The target was a putative nucleic acid binding protein from Rhodospirillales.

Target sequence: MRLVIDCNIFISAALTPAGTCRLALAEAVKNHEILLSEEILEEYREVANRKKFVAIRDRIHVLIEEVALRATFASAVSSGEIPGISDEDDAVYVIVAVNEGADAIVTGNTRHFTAPSYGSALVVSAREFLDMVGG

Starting nanobody, numbered sequentially along the chain: QVQLQESGGGLVQAGGSLRLSCAASGRTDSIAQMAWFRQTPGKEREFVAAIVFSLGIILYADSVKGRLTISRGNAKNTVSLQMNVLKPDDTAVYYCAAISIDDDILEDYWGQGTQVTVSS

The two are predicted to dock like this:
């Protein structure tokens, strides 16, 4: 599958190494194409450096850099307005998903995305992603 | 829906000791980390110590290492901060913080803070 990954997946994976989010990242890296942009990567690094995550910061960065080494990079420049996105930081995920024809946006917070899909991309949780790929 | 209540703050002389406590209530089963921060007026909140329950990790800021000890309290969903050899520079409002993961949702919560004043 062609995937866009929300930053909260990395935070949850770092906090719970045996959890669903960590398993979803491992599956995505091993068997799928991860779509990134410089804007998404900047968001990942900004979130990882927040003071509340200092105890797990190195773990978050390791996961981010592992994904970045394997990712396909794209532009987050929109050719139009994307309805249903109220937060500019969330818009960068939807822009890449639509422009690149992603199959899914994998997120730990589906409420950030008001639609069940954007273009070809389904908005799914880590559990839903793993169920789709026959884990 | 996690609520945090700090207690144990107060006035203490330099070289003295104080024990802060933080009790979590509400949906506490999903708490992955609890931490202490402190803040003086005009400065940003400073990290003090954290317990990451899911990893069994304890981390301290360099400025408090060897003097302050974070631990689980006797009551479930409680953490403590034992503060020894207190200095006037330790004067601050101390905040308890928690990170929870509830399936698809990562949330952070903060207490209202407790004042610690260290007199010289």

All structures and binding effects here, however plausible, were computed rather than measured.

## Design 1: position 52

Isoleucine in place of the binder's Val52, in CDR2, was predicted to diminish binding sharply. Valine had rested against the target's Ile56, and isoleucine reached Ala55 as well. The added contact did not explain the loss, though the extra carbon may have fitted poorly.

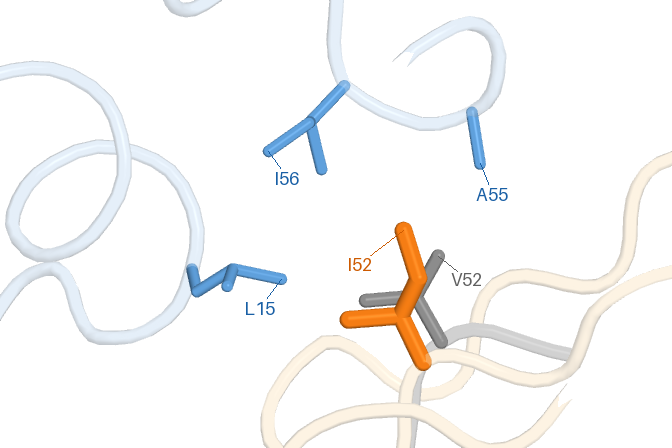
Isoleucine (orange) in place of Val52 (gray), with target residues Leu15, Ala55 and Ile56 (blue). Only one of the repeated predictions is pictured each time, with dashes for its possible hydrogen bonds; only those that persist from model to model count as bonds in the text.

## Design 2: positions 101 and 108

Two CDR3 changes, phenylalanine in place of Ile101 and glutamine in place of Asp108, greatly diminished predicted binding. Ile101 had packed against the target's Ser12 and Leu15, and Asp108 had formed a salt bridge with its Lys52. The new complex could not be modelled reliably, so either the added bulk or the lost charge could have been responsible.

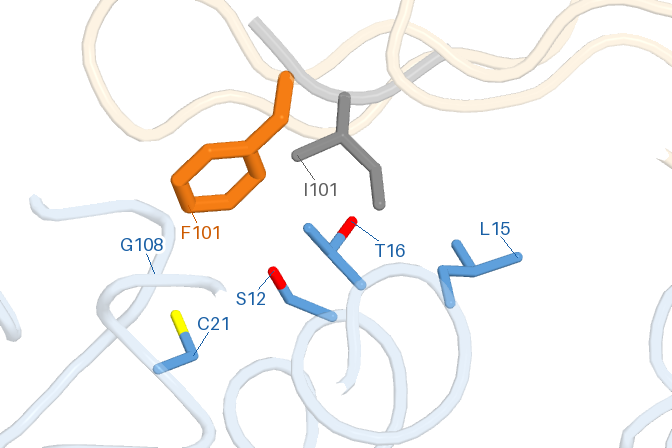
Phenylalanine in place of Ile101, with target Ser12, Leu15, Thr16, Cys21 and Gly108.

## Design 3: positions 54 and 105

Threonine in place of Ser54 (CDR2), with glutamate in place of Ile105 (CDR3), was predicted to boost binding. Threonine kept serine's hydrogen bond to the backbone of target Leu15 and added contact with Thr16. Ile105 had only grazed the target, whereas glutamate hydrogen-bonded to its Asn109 and Thr110, a polar loop plausibly better suited to a polar partner. The binder's Asp104 also gained a hydrogen bond to target Thr20. Both changes were carried forward in the current lead.

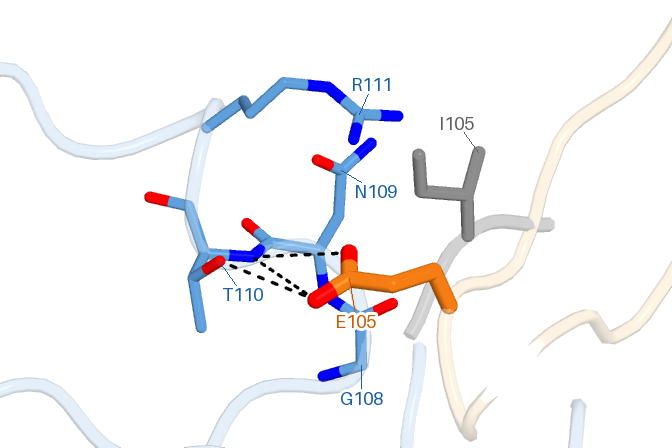
Glutamate in place of Ile105, with target Gly108, Asn109, Thr110 and Arg111.

## Design 4: position 55

With phenylalanine in place of Leu55, in CDR2, predicted binding fell far below that of the current lead. The ring kept leucine's contacts with the target's Pro17 and Arg59 and added Ala14 and Leu15, but the binder's Thr54 lost touch with target Thr16. The larger side chain may have displaced its neighbour.

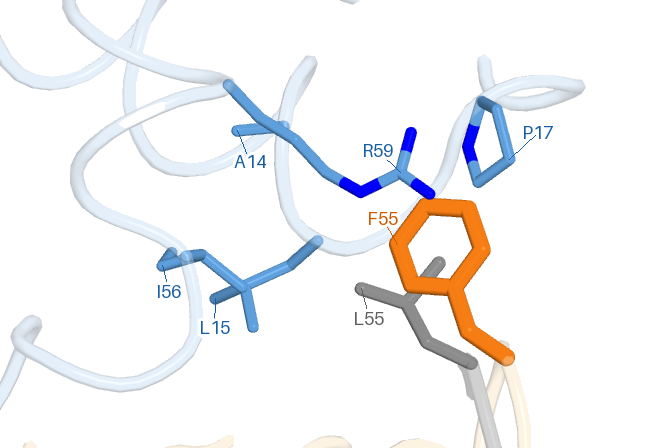
Phenylalanine in place of Leu55, with target Ala14, Leu15, Pro17, Ile56 and Arg59.

## Design 5: positions 55 and 105

Glutamate in place of Leu55 and aspartate in place of Glu105 were together predicted to diminish binding severely. Both formed salt bridges, Glu55 with target Arg59 and Asp105 with target Arg111. However, position 105 gave up its hydrogen bonds to Asn109 and Thr110, and the binder's Asp104 and Leu106 lost their respective bonds to target Thr20 and Gly108. The new charge pairs apparently could not compensate.

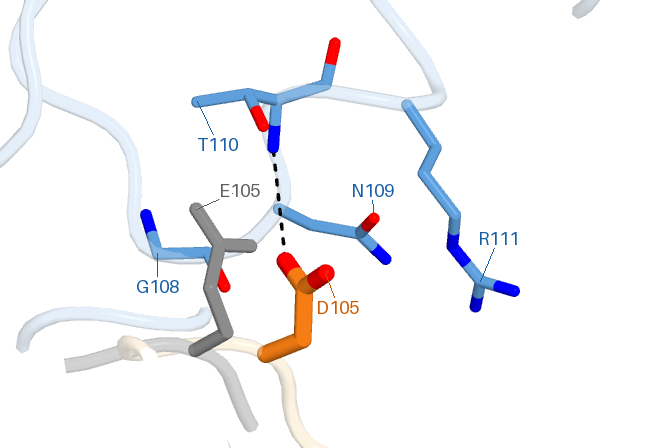
Aspartate in place of Glu105, with target Gly108, Asn109, Thr110 and Arg111.

## Design 6: position 32

Isoleucine in place of Ala32, in CDR1, was also expected to diminish binding greatly. Alanine had touched the target's Leu15. Isoleucine extended to Thr16, while the binder's Thr54 lost its own contact there, suggesting that the two competed for limited space.

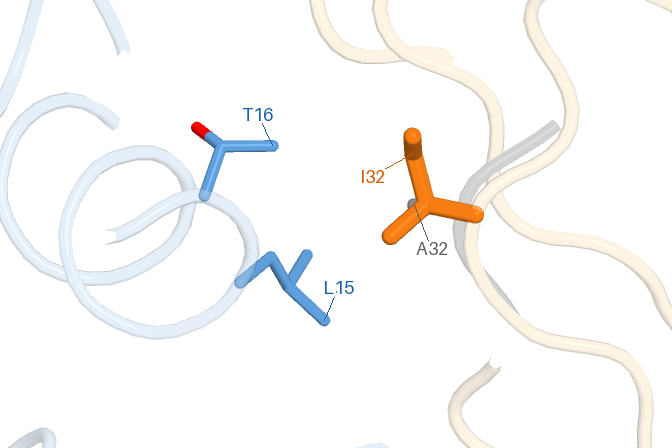
Isoleucine in place of Ala32, with target Leu15 and Thr16.

## Design 7: positions 55 and 105

Pairing threonine in place of Leu55 with aspartate in place of Glu105 markedly diminished predicted binding. Threonine still met the target's Pro17 but fell short of Arg59, and aspartate merely brushed Gly108 and Asn109. The binder's Val52 and Asp104 also lost their contacts with target Ile56 and Thr20, respectively. Both new side chains may have been too short, but their effects could not be separated.

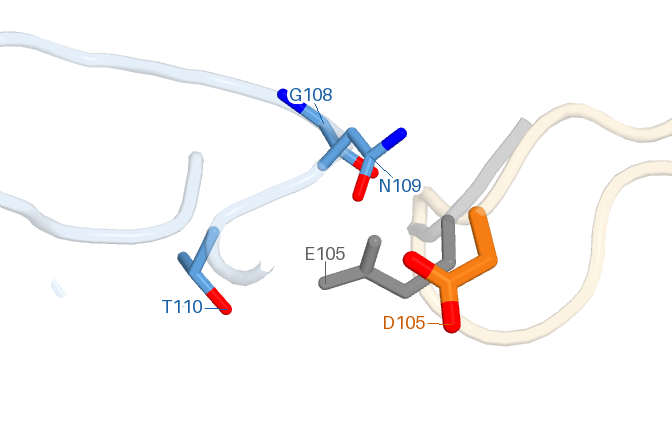
Aspartate in place of Glu105, with target Gly108, Asn109 and Thr110.

## Design 8: positions 54 and 105

Serine in place of Thr54 and asparagine in place of Glu105 left predicted binding essentially unchanged, and the current lead stayed. Serine held the backbone hydrogen bond to target Leu15 but lost Thr16, while asparagine only skimmed the target from Gly108 to Arg111. Elsewhere, the binder's Ile99 reached Leu15, and its Asp104 traded a bond to Thr20 for one to the backbone of Arg127. This design differed from the start only at position 105, hinting that replacing isoleucine with a polar residue mattered more than glutamate's particular bonds.

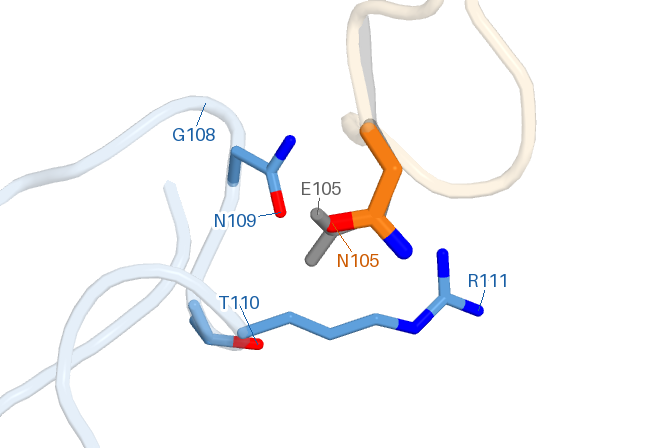
Asparagine in place of Glu105, with target Gly108, Asn109, Thr110 and Arg111.

## Design 9: positions 33 and 54

Arginine in place of Gln33 (CDR1), combined with phenylalanine in place of Thr54, was predicted to diminish binding drastically. The original residues had hydrogen-bonded to the target's backbone, Gln33 at Lys52 and Thr54 at Leu15. No trustworthy arrangement emerged for the new complex. Phenylalanine lacks a hydroxyl, and arginine would bring positive charge near target lysines, so either could have hurt.

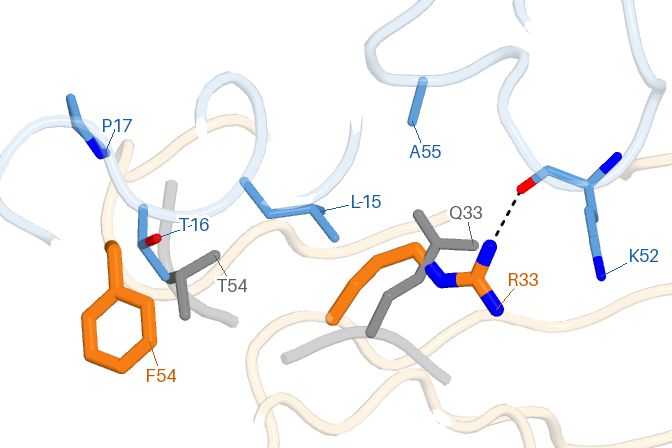
Phenylalanine in place of Thr54 and arginine in place of Gln33, with target Leu15, Thr16, Pro17, Lys52 and Ala55.

## Design 10: position 99

Leucine in place of Ile99, in CDR3, boosted predicted binding, and this design became the current lead. Isoleucine had packed against the target's Phe53, whereas leucine spanned both Phe53 and Leu15. Branching farther from the backbone probably suited this hydrophobic patch. The binder's Ile101 also gained contact with target Thr16, and its Glu105 picked up Gly108 while losing a bond to the Thr110 backbone.

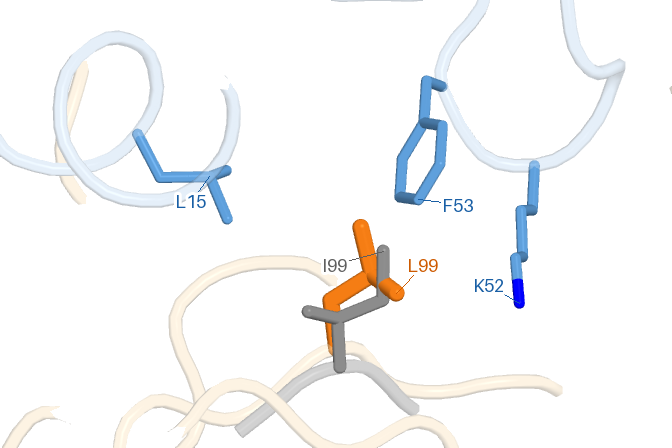
Leucine in place of Ile99, with target Leu15, Lys52 and Phe53.

## Design 11: positions 54 and 104

Predicted binding was greatly diminished by serine in place of Thr54 together with lysine in place of Asp104, in CDR3. Aspartate had hydrogen-bonded to the target's Thr20 and paired with its Arg127, and lysine did neither. Serine again kept the bond to target Leu15 and lost Thr16. Since serine had been tolerated in design 8, the charge reversal near Arg127 was the likelier cause.

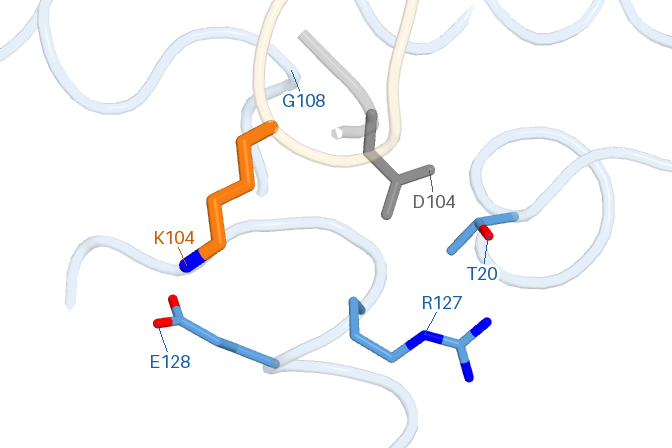
Lysine in place of Asp104, with target Thr20, Gly108, Arg127 and Glu128.

## Design 12: positions 32 and 54

Leucine in place of Ala32, alongside valine in place of Thr54, was predicted to diminish binding steeply. Both original residues had engaged the target's Leu15, but the new model was too uncertain for its contacts to be read. Leucine may have crowded the site, and valine, though shaped like threonine, had no hydroxyl to offer the target's backbone.

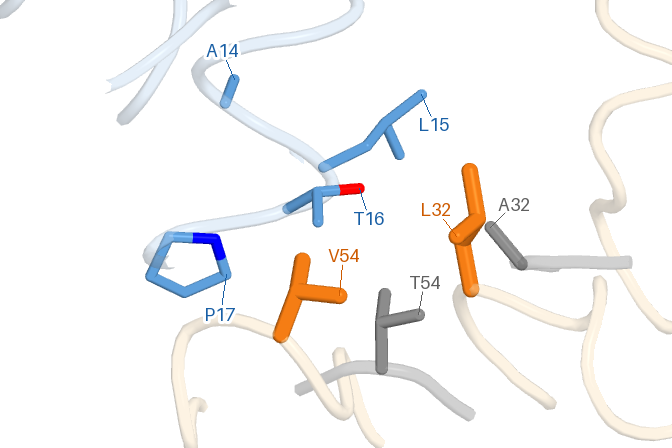
Valine in place of Thr54 and leucine in place of Ala32, with target Ala14, Leu15, Thr16 and Pro17.

## Design 13: position 108

On its own, glutamine in place of Asp108 strongly diminished predicted binding. It still lay against the target's Lys52 but could not form aspartate's salt bridge. The binder's Leu99, Ile101 and Glu105 each lost a contact too, suggesting that this charge pair helped seat the whole of CDR3.

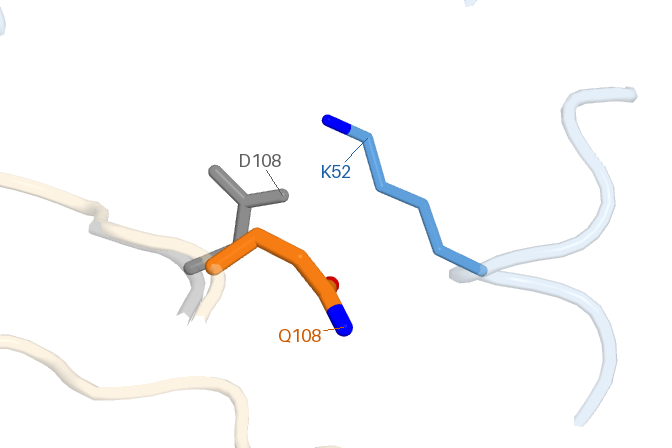
Glutamine in place of Asp108, with target Lys52.

## Design 14: positions 52 and 104

With threonine in place of Val52 and glycine in place of Asp104, binding was predicted to diminish substantially. The more polar threonine hardly touched the target's Ile56, where valine had packed. Glycine surrendered aspartate's bonds to target Thr20 and Arg127, although the binder's Asp103 took over the salt bridge. Either loss could have driven the result.

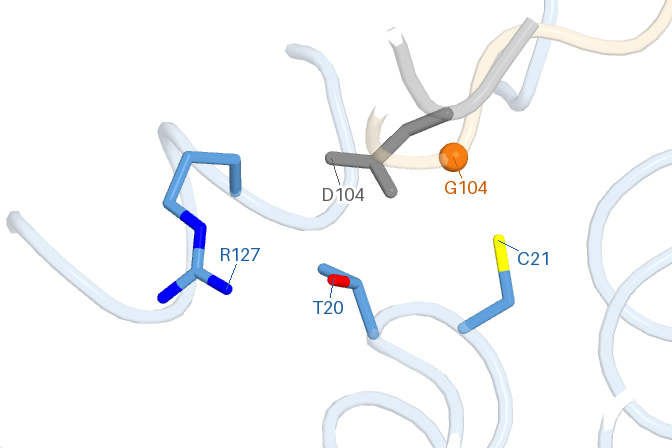
Glycine in place of Asp104, with target Thr20, Cys21 and Arg127.

## Design 15: positions 101 and 107

Two CDR3 changes, valine in place of Ile101 and aspartate in place of Glu107, were predicted to boost binding. Each shorter residue kept its partners on the target: Ser12, Leu15 and Thr16 for valine, and a salt bridge with Arg111 for aspartate. Meanwhile, the binder's Asp103 took over Asp104's bonds to target Thr20 and Arg127, and Thr54 lost contact with Thr16. The loop may have settled more comfortably, though neither change could be credited alone. Both entered the current lead.

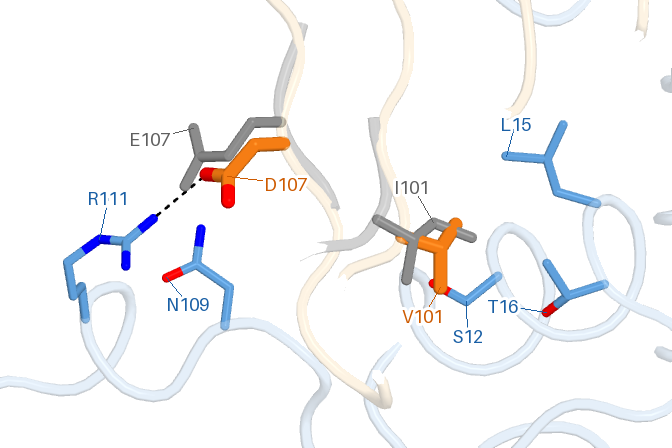
Valine in place of Ile101 and aspartate in place of Glu107, with target Ser12, Leu15, Thr16, Asn109 and Arg111.

## Design 16: position 59

Phenylalanine in place of Leu59, in CDR2, made no appreciable difference to predicted binding and was not kept. Both residues lay against the target's Val54 and Ala55, so this spot seemed to accept a larger hydrophobic group without rewarding it.

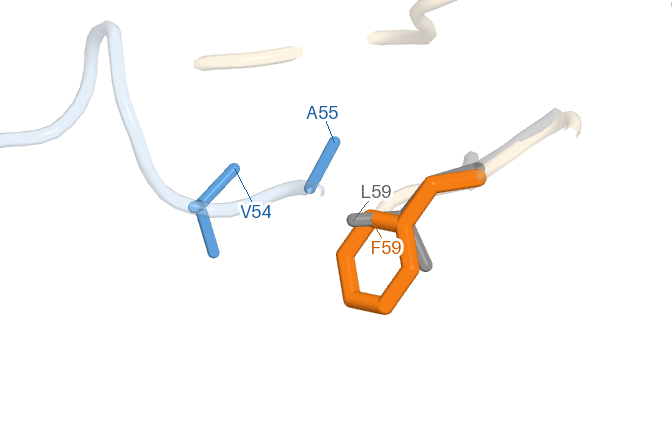
Phenylalanine in place of Leu59, with target Val54 and Ala55.

## Design 17: positions 99 and 105

Glutamine in place of Leu99, with tryptophan in place of Glu105, diminished predicted binding. Glutamine retained the target's Phe53 but lost Leu15. In the current lead, Glu105 formed a salt bridge with target Arg111, which tryptophan exchanged for packing along Asn109, Thr110 and Arg111. A polar residue on a hydrophobic patch and a bulky ring on a polar one were both plausible mismatches.

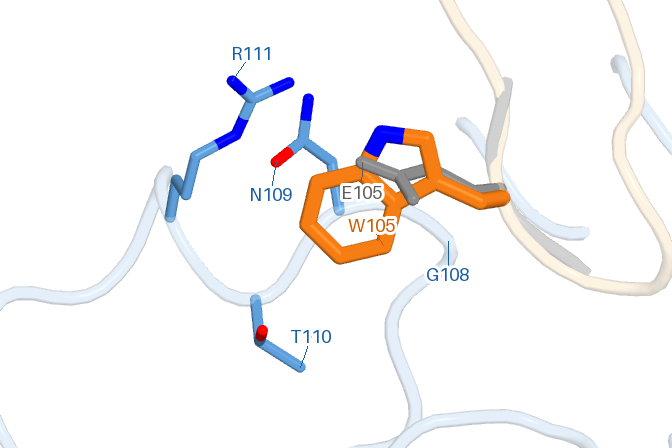
Tryptophan in place of Glu105, with target Gly108, Asn109, Thr110 and Arg111.

## What the predictions favored

Design 15 was the best overall, with a confidently modelled interface and much stronger predicted binding than the start. It carried Thr54, Leu99, Val101, Glu105 and Asp107.

Final sequence: QVQLQESGGGLVQAGGSLRLSCAASGRTDSIAQMAWFRQTPGKEREFVAAIVFTLGIILYADSVKGRLTISRGNAKNTVSLQMNVLKPDDTAVYYCAALSVDDDELDDYWGQGTQVTVSS

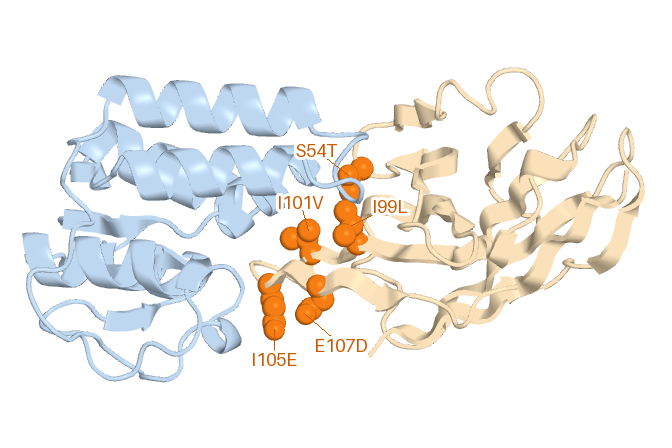
The final complex, with the target pale blue, the binder pale orange and side chains that differ from the start as orange spheres.

Around the target's Leu15, Pro17, Phe53 and Ile56, the predictions favored closely fitting aliphatic side chains: the binder's Ala32, Val52, Leu55, Leu99 and Val101. Position 59 accepted leucine or phenylalanine. A small hydroxyl residue at 54 and glutamine at 33 supplied hydrogen bonds to the target's backbone.

The target's basic residues were matched by an acidic CDR3: Asp108 for Lys52, Glu105 and Asp107 for Arg111, and Asp103 and Asp104 around Thr20 and Arg127. Neutral asparagine also appeared acceptable at 105. In the untested framework, Phe37, Glu44, Arg45 and Phe47 engaged the target's loop from Lys51 to Val54.

The predictions argued against enlarging binder positions 32, 52 or 55, even where that added contacts, and against neutralizing Asp108. Less directly, since these changes came in pairs, they disfavored losing the hydroxyl at 54 or the acid at 104, and making 55 or 99 polar.